# Tuning an antibody against a LytTR family regulator

A tryptophan lies on one strand of this binding site, amid charged side chains and small hydrophobic ones. The target is a LytTR family transcriptional regulator from Dyella tabacisoli, possibly just one domain, and the binder is an antibody Fv.

Target: MCSQTPVALDQVDWLETQSNYLALHIGDATFLICQIIKAFETQLDPRQFARVHRRAMVSLYNIQDLKPRINGDAELRLRTGQVVRVSRSY

Starting antibody: VH: EVQLVESGGSVVQPGRALRLSCAASGITFSDYYMYWVRQAPGKGLEWLGVIDTDGSNTYYADSVKGRFTISRDNSKNTLYLQMNSLRIEDTAVYYCAKDGEDGFPPGFAMDVWGQGTTVTVSS VL: QSVLTQPRSVSGSPGQSVTISCTGTSSDVGLLLYVSWYQQHPGKAPKFMIYDVSNRPSGVPDRFSGSKSGNTASLIISGLQAEDEADYYCSSKARTNTAVFGGGTQLTVL

The two are predicted to dock like this:
């Protein structure tokens, strides 16, 4: 069953697809919501969030560094230490 | 073909130090997170730590934090484990492993493993 | 205490299906979002069998599959064969950018 989460979006560090849900990550906590990433992207402020992978969006305020890989993609490290793969299409 | 080969395992006395090496071939070594894992005789696998692609960040299990240091030399395609203040309970086979190609996020899958190198800590 | 609990042993006969469970017992492993499975024959290095809960690497037979429900991940081996006799380990992300292994499960093929 889908649940609504009363989460302030400004607290979200990053989010990813998980089966039929989006996982919203806030620090060490994770909240599952019933949304598809393409639709959810239209609800977010593009000055605060960026799509970096077909499976993921990140908070721009929480980016620490970006390390390109020789194969052409990149790895984005958040201030929490979490790493997210950035596809070359994004 | 991707290959990982560990070396440097030996018999040492408690309190001594030892450095293990892991030589990688068949990959662009600098693209991958790398791991150390150990297995004491007759026991299960124990995750020890991970190092990111350029060596700027390392993370350790509590059991070895402060005594073991992971480093890498990308110009030599080599991963290292420096083990200080060795204890009898550090006796194990030590494996290196490579982060997976398709894992999301990176850092949580170990797709290629070495054959292991044996460390025995004994008086 | 391991934060990932596996049964100590399971057994099955050739051709049957067996399931090996991996249960998170601590908030440190959260929702088990990133579970992988490894097979280890005696004296050998572990072999990568499943990643991201259910994805099968190239070269792993399709009789190996993975799933998750709640705080429990499962490795399912259908059409059991003698060479499947081995130890099996789950692994998951833990907090603070680390990972852990389960305690391992010895599979015996009768």

All structures and binding changes here are computed predictions, not measurements. Numbering runs sequentially along each chain. Antibody residues are marked heavy or light; unmarked residues are the target's. Each mutant is built from, and compared with, the incumbent, the best design so far.

## Heavy Tyr32Pro/Asp54Asn

What follows from proline in CDR-H1 and a neutralized aspartate in CDR-H2? Computed binding stays about level, and the incumbent remains. Heavy Asn54 replaces a salt bridge to Lys67 with a hydrogen bond, while heavy Pro32 gives up marginal contact with Arg69. Heavy Ser56 releases Lys67, but a new salt bridge from light Arg95 to Asp28 may compensate.

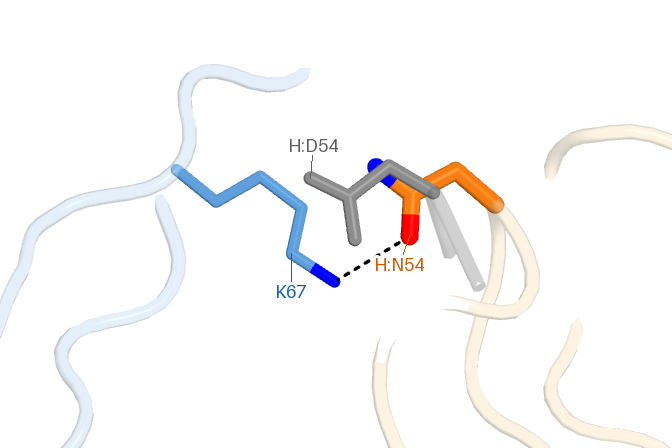
Heavy Asp54Asn beside Lys67, with the old side chain gray, the new one orange and target residues blue. Each close-up shows one of several predicted models, with close polar atoms joined by dashes; the text goes by what most predictions agree on, which may be fewer bonds.

## Heavy Thr53Ser/Pro106Thr and light Asp52Ser

How do small hydroxyl side chains fare in CDR-H2, H3 and L2? The modelled interaction gets much weaker, and the mutant is dropped. No reliable placement emerges. Heavy Pro106 had rested against Glu75, Val83 and Arg85, whereas the other replaced residues only grazed the target. That makes losing proline the likeliest cause, though it is not isolated here.

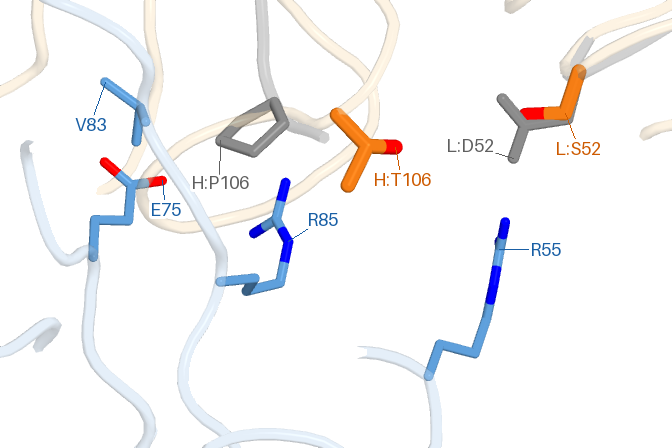
Heavy Pro106Thr and light Asp52Ser, overlaid on the earlier pose, with Arg55, Glu75, Val83 and Arg85.

## Heavy Gly103Lys

What does a long, positive side chain do in CDR-H3? The prediction hardly moves, so glycine stays. Its backbone had hydrogen-bonded to Arg85, which the lysine merely brushes. That bond alone appears dispensable.

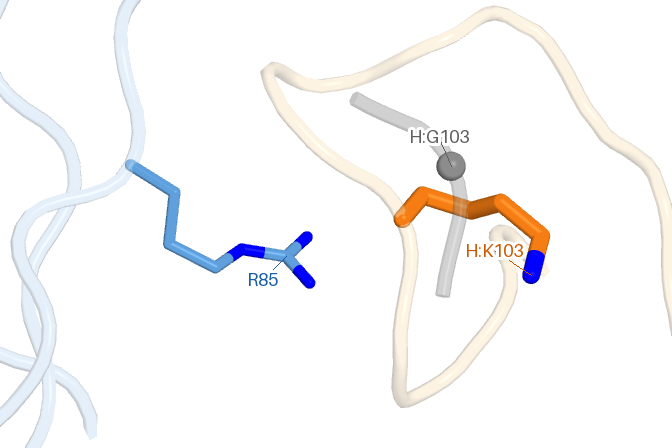
Heavy Gly103Lys with Arg85.

## Heavy Asp99Thr/Glu101Gln

Does removing two negative charges from CDR-H3 matter? Computed binding is essentially unchanged, and the incumbent holds. The salt bridge from heavy Asp99 to Arg85 disappears, and heavy Gln101 takes over from heavy Gly103 in making a backbone hydrogen bond to that arginine. Light Thr96 gains hydrogen bonds to Asp28, while heavy Tyr33 leaves Glu75 and heavy Ser56 leaves Lys67. Gains and losses seem to cancel.

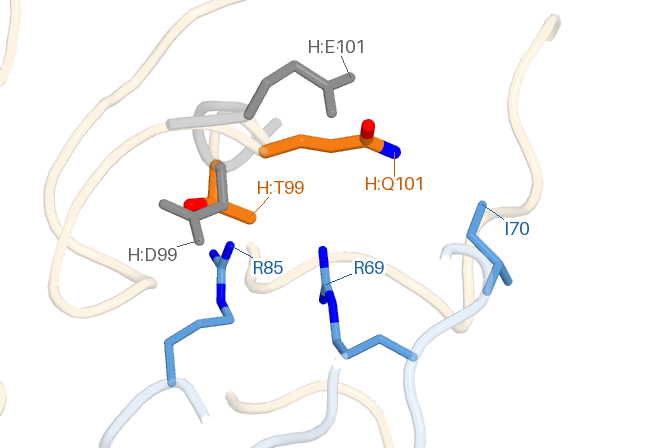
Heavy Asp99Thr/Glu101Gln with Arg69, Ile70 and Arg85.

## Heavy Pro106Asn

What happens when this CDR-H3 proline alone becomes asparagine? The mutant comes out far behind in the prediction and is discarded. Its binding geometry is uncertain. Proline probably both stiffens the loop and offers a compact nonpolar surface to Val83, and a flexible amide would do neither.

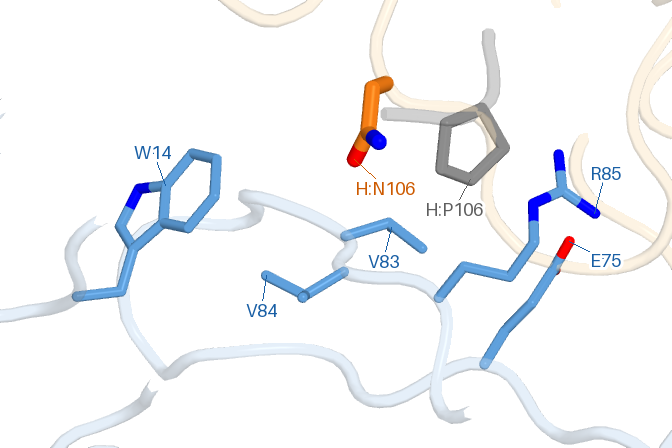
Heavy Pro106Asn, overlaid on the earlier pose, with Trp14, Glu75, Val83, Val84 and Arg85.

## Heavy Tyr33Phe

What is the effect of deleting a hydroxyl in CDR-H1? Computed binding goes down sharply, so tyrosine is kept. The mutant cannot be placed with confidence. Heavy Tyr33 had lain against Glu75 and Val83 without an evident hydrogen bond, so its contacts leave the drop unexplained. A ring bearing a polar group may suit the neighbouring carboxylate better.

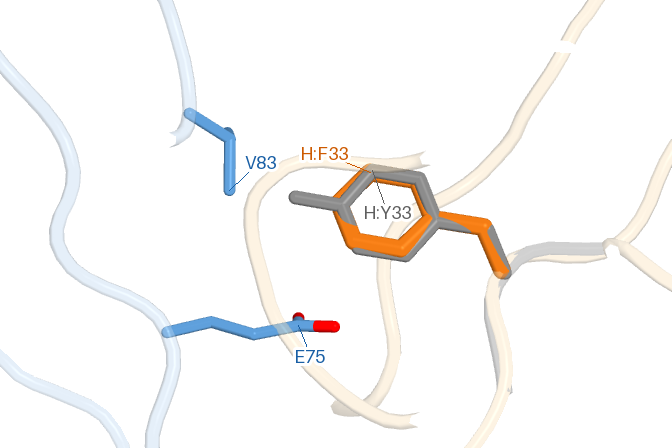
Heavy Tyr33Phe, overlaid on the earlier pose, with Glu75 and Val83.

## Heavy Tyr33Leu/Asp54Met and light Leu33Tyr

How does this reshaping of CDR-H1, H2 and L1 fare? The modelled interaction becomes far weaker, with no dependable pose, and the incumbent stays. Heavy Leu33 lacks both ring and hydroxyl, heavy Met54 cannot form a salt bridge with Lys67, and light Tyr33 adds bulk where leucine met Gln18. The previous mutant suggests that losing heavy Tyr33 could suffice.

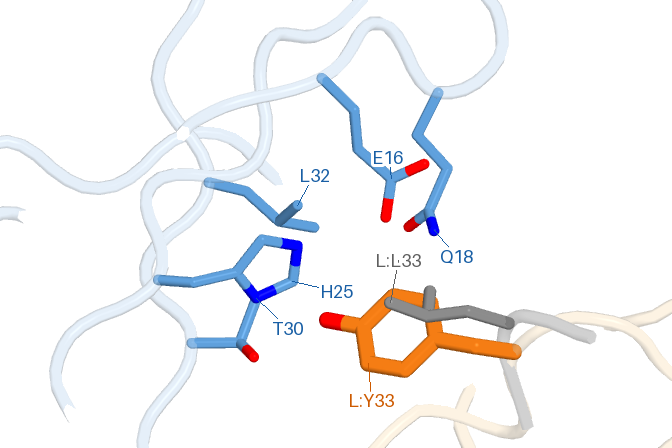
Light Leu33Tyr with Glu16, Gln18, His25, Thr30 and Leu32.

## Heavy Glu101Trp/Gly103Ser

What do tryptophan and serine bring to CDR-H3? Computed binding goes up, and this mutant becomes the incumbent. Where glutamate only skimmed Arg85, heavy Trp101 lies against Arg69 and Asn71, its backbone hydrogen-bonding to Arg69 and Arg85. Heavy Ser103 preserves glycine's backbone bond to Arg85, though heavy Ser56 loses its bond to Lys67. A broad ring plausibly suits the flat end of arginine, but neither mutation is tested alone.

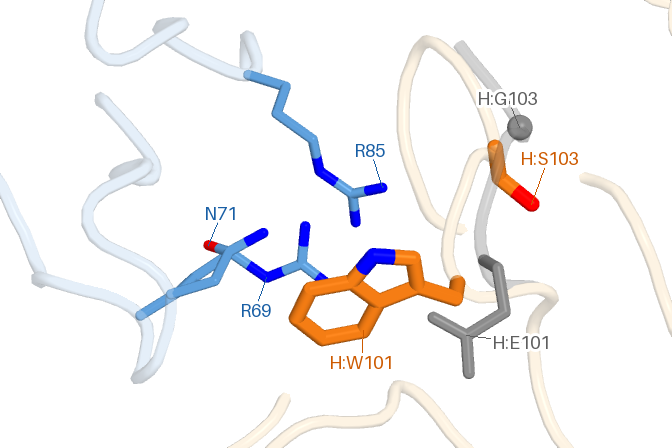
Heavy Glu101Trp/Gly103Ser with Arg69, Asn71 and Arg85.

## Heavy Asp52Val and light Tyr34Glu

What if CDR-H2 loses an acid and CDR-L1 gains one? The mutant falls far behind in the prediction and is set aside. No trustworthy arrangement is found. Valine cannot reproduce the salt bridge from heavy Asp52 to Lys67, and light Glu34 would put a like charge beside Glu16, tyrosine's former hydrogen-bond partner. Either could be responsible.

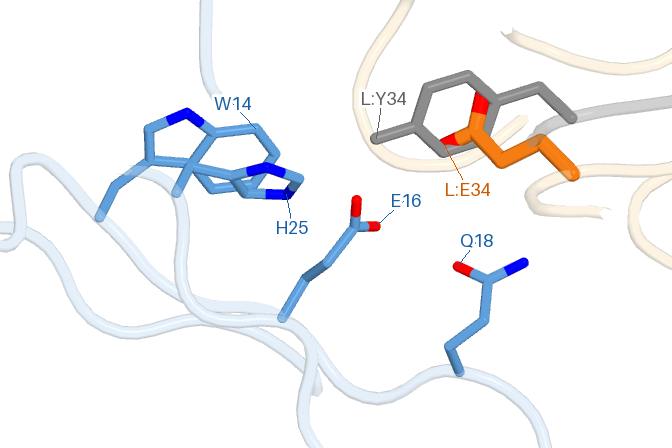
Light Tyr34Glu with Trp14, Glu16, Gln18 and His25.

## Heavy Phe104Trp/Pro106Asp and light Tyr34Asp

How does a larger CDR-H3 ring fare alongside new aspartates in CDR-H3 and L1? Computed binding drops steeply, leaving the pose unresolved and the incumbent in place. Heavy Phe104 had nestled among Trp14, His53, Arg55, Ala56, Val84 and Arg85, where tryptophan might be cramped. However, the mutant also removes heavy Pro106 from Val83 and Arg85 and again sets an acid near Glu16, so the ring cannot be singled out.

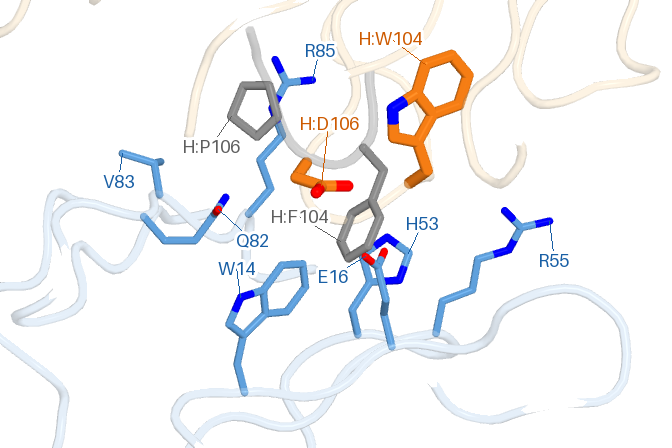
Heavy Phe104Trp/Pro106Asp with Trp14, His53, Arg55, Val83 and Arg85.

## Light Leu33Glu/Asn97Asp

What comes of adding acids to CDR-L1 and L3? The modelled interaction gets much weaker, and neither is kept. The complex has no convincing geometry. Light Leu33 had touched Gln18, and light Asn97 had hydrogen-bonded to the backbone of Gly81. Aspartate lacks asparagine's side-chain donor, and glutamate replaces a nonpolar contact with a charge; both are plausible costs.

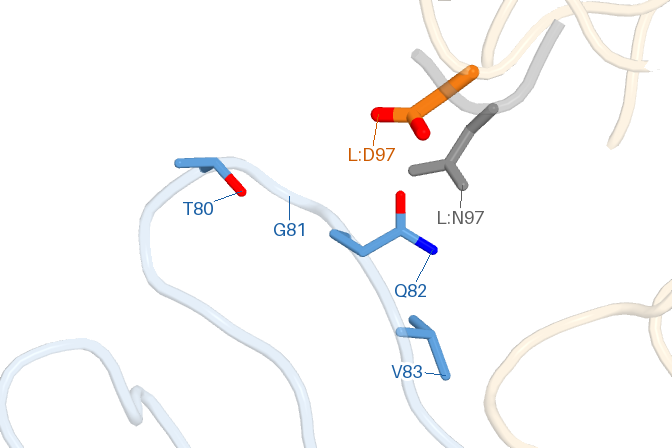
Light Asn97Asp, overlaid on the earlier pose, with Thr80, Gly81, Gln82 and Val83.

## Light Asn97His

How does histidine do at that CDR-L3 position? It comes out ahead in the prediction and joins the incumbent. The hydrogen bond to Gly81 gives way to contact with Gln82. That bond is evidently not required, and a polar ring seems to cover this strand better than an amide.

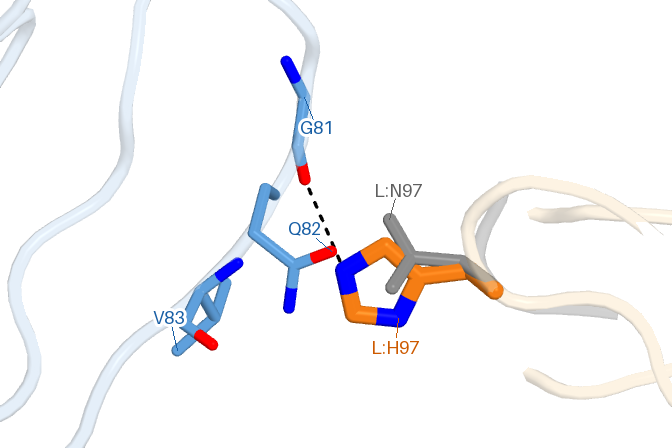
Light Asn97His with Gly81, Gln82 and Val83.

## Heavy Tyr33Trp/Thr53Arg

What do larger side chains do in CDR-H1 and H2? The modelled interaction gets stronger, and both are carried forward. Heavy Trp33 keeps tyrosine's contact with Val83 while touching and hydrogen-bonding to Glu75, consistent with a preference for a polar-bearing ring. Heavy Thr53 had scarcely reached the target; arginine forms a salt bridge with Glu75, hydrogen-bonds to the backbone of Lys67 and Pro68, and lies along Arg69. Heavy Ser56 also switches from Arg77 to Lys67. The mutations share the credit.

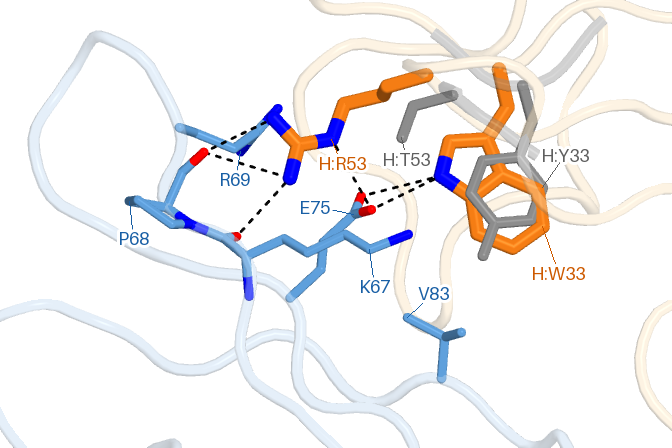
Heavy Tyr33Trp/Thr53Arg with Lys67, Pro68, Arg69, Glu75 and Val83.

## Heavy Asn57Trp/Gly100Asn and light Leu32Ile

What follows from these changes to CDR-H2, H3 and L1? Computed binding rises, making this the incumbent. Heavy Asn57 had touched only Arg77, whereas tryptophan spreads across Asp65, Lys67, Glu75, Arg77 and Val83. Long charged side chains have nonpolar stems that a ring can cover. Heavy Trp101 also reaches Ile70, while heavy Arg53 loses some contact with Glu75. Heavy Asn100 and light Ile32 make no lasting contact, so heavy Trp57 is the probable, though unisolated, contributor.

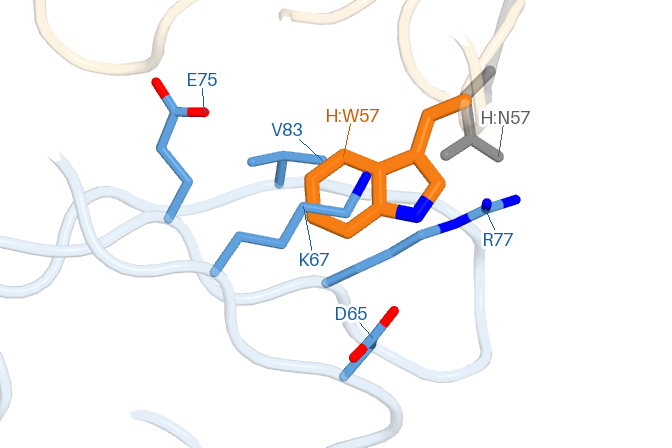
Heavy Asn57Trp with Asp65, Lys67, Glu75, Arg77 and Val83.

## Heavy Pro105Phe and light Arg95Asp

What about an aromatic ring in CDR-H3 with a charge reversal in CDR-L3? The mutant lands far behind in the prediction and is not kept. Heavy Phe105 reaches Trp14, Gln82 and Val84, where proline only brushed Gln82 and Val83, but the antibody shifts. Heavy Tyr59 loses Arg77 and Gly81, and heavy Asp54 loses some contact with Lys67. Light Asp95 gives up arginine's faint contact with Asp28, perhaps through repulsion. New local contacts may come at the expense of the wider fit.

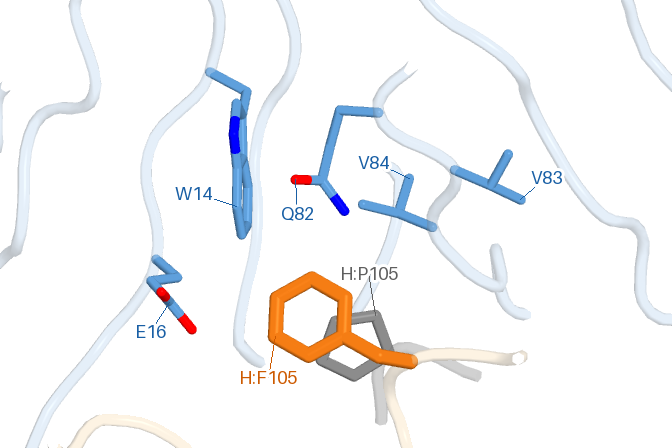
Heavy Pro105Phe with Trp14, Glu16, Gln82, Val83 and Val84.

## What the predictions favor

The best design carries heavy Tyr33Trp/Thr53Arg/Asn57Trp/Gly100Asn/Glu101Trp/Gly103Ser and light Leu32Ile/Asn97His. It comes out far ahead of the start in the prediction, with a confidently modelled interface.

Final antibody: VH: EVQLVESGGSVVQPGRALRLSCAASGITFSDYWMYWVRQAPGKGLEWLGVIDRDGSWTYYADSVKGRFTISRDNSKNTLYLQMNSLRIEDTAVYYCAKDNWDSFPPGFAMDVWGQGTTVTVSS VL: QSVLTQPRSVSGSPGQSVTISCTGTSSDVGLILYVSWYQQHPGKAPKFMIYDVSNRPSGVPDRFSGSKSGNTASLIISGLQAEDEADYYCSSKARTHTAVFGGGTQLTVL

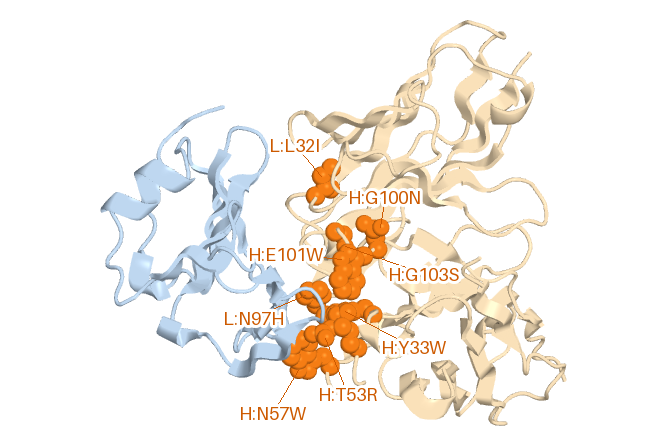
The final complex, target pale blue and antibody pale orange, with side chains that differ from the start as orange spheres.

The predictions favor broad rings with polar groups over this charged surface: tryptophan at heavy 33 by Glu75 and Val83, at heavy 57 across Lys67 and Arg77, and at heavy 101 against Arg69, plus histidine at light 97 by Gln82. Complementary charges accompany them, with heavy Arg53 facing Glu75 and heavy Asp52 and Asp54 facing Lys67, although the charge at heavy 54 seems negotiable.

They also favor retaining heavy Phe104 beside Trp14, heavy Pro106 against Val83 and light Tyr34 at Glu16. Avoid polar replacements for heavy Pro106 and purely nonpolar side chains at heavy 33. On evidence from combined mutations only, be wary of bulk at heavy 104 or 105 and of new acids at light 33, 34, 95 or 97.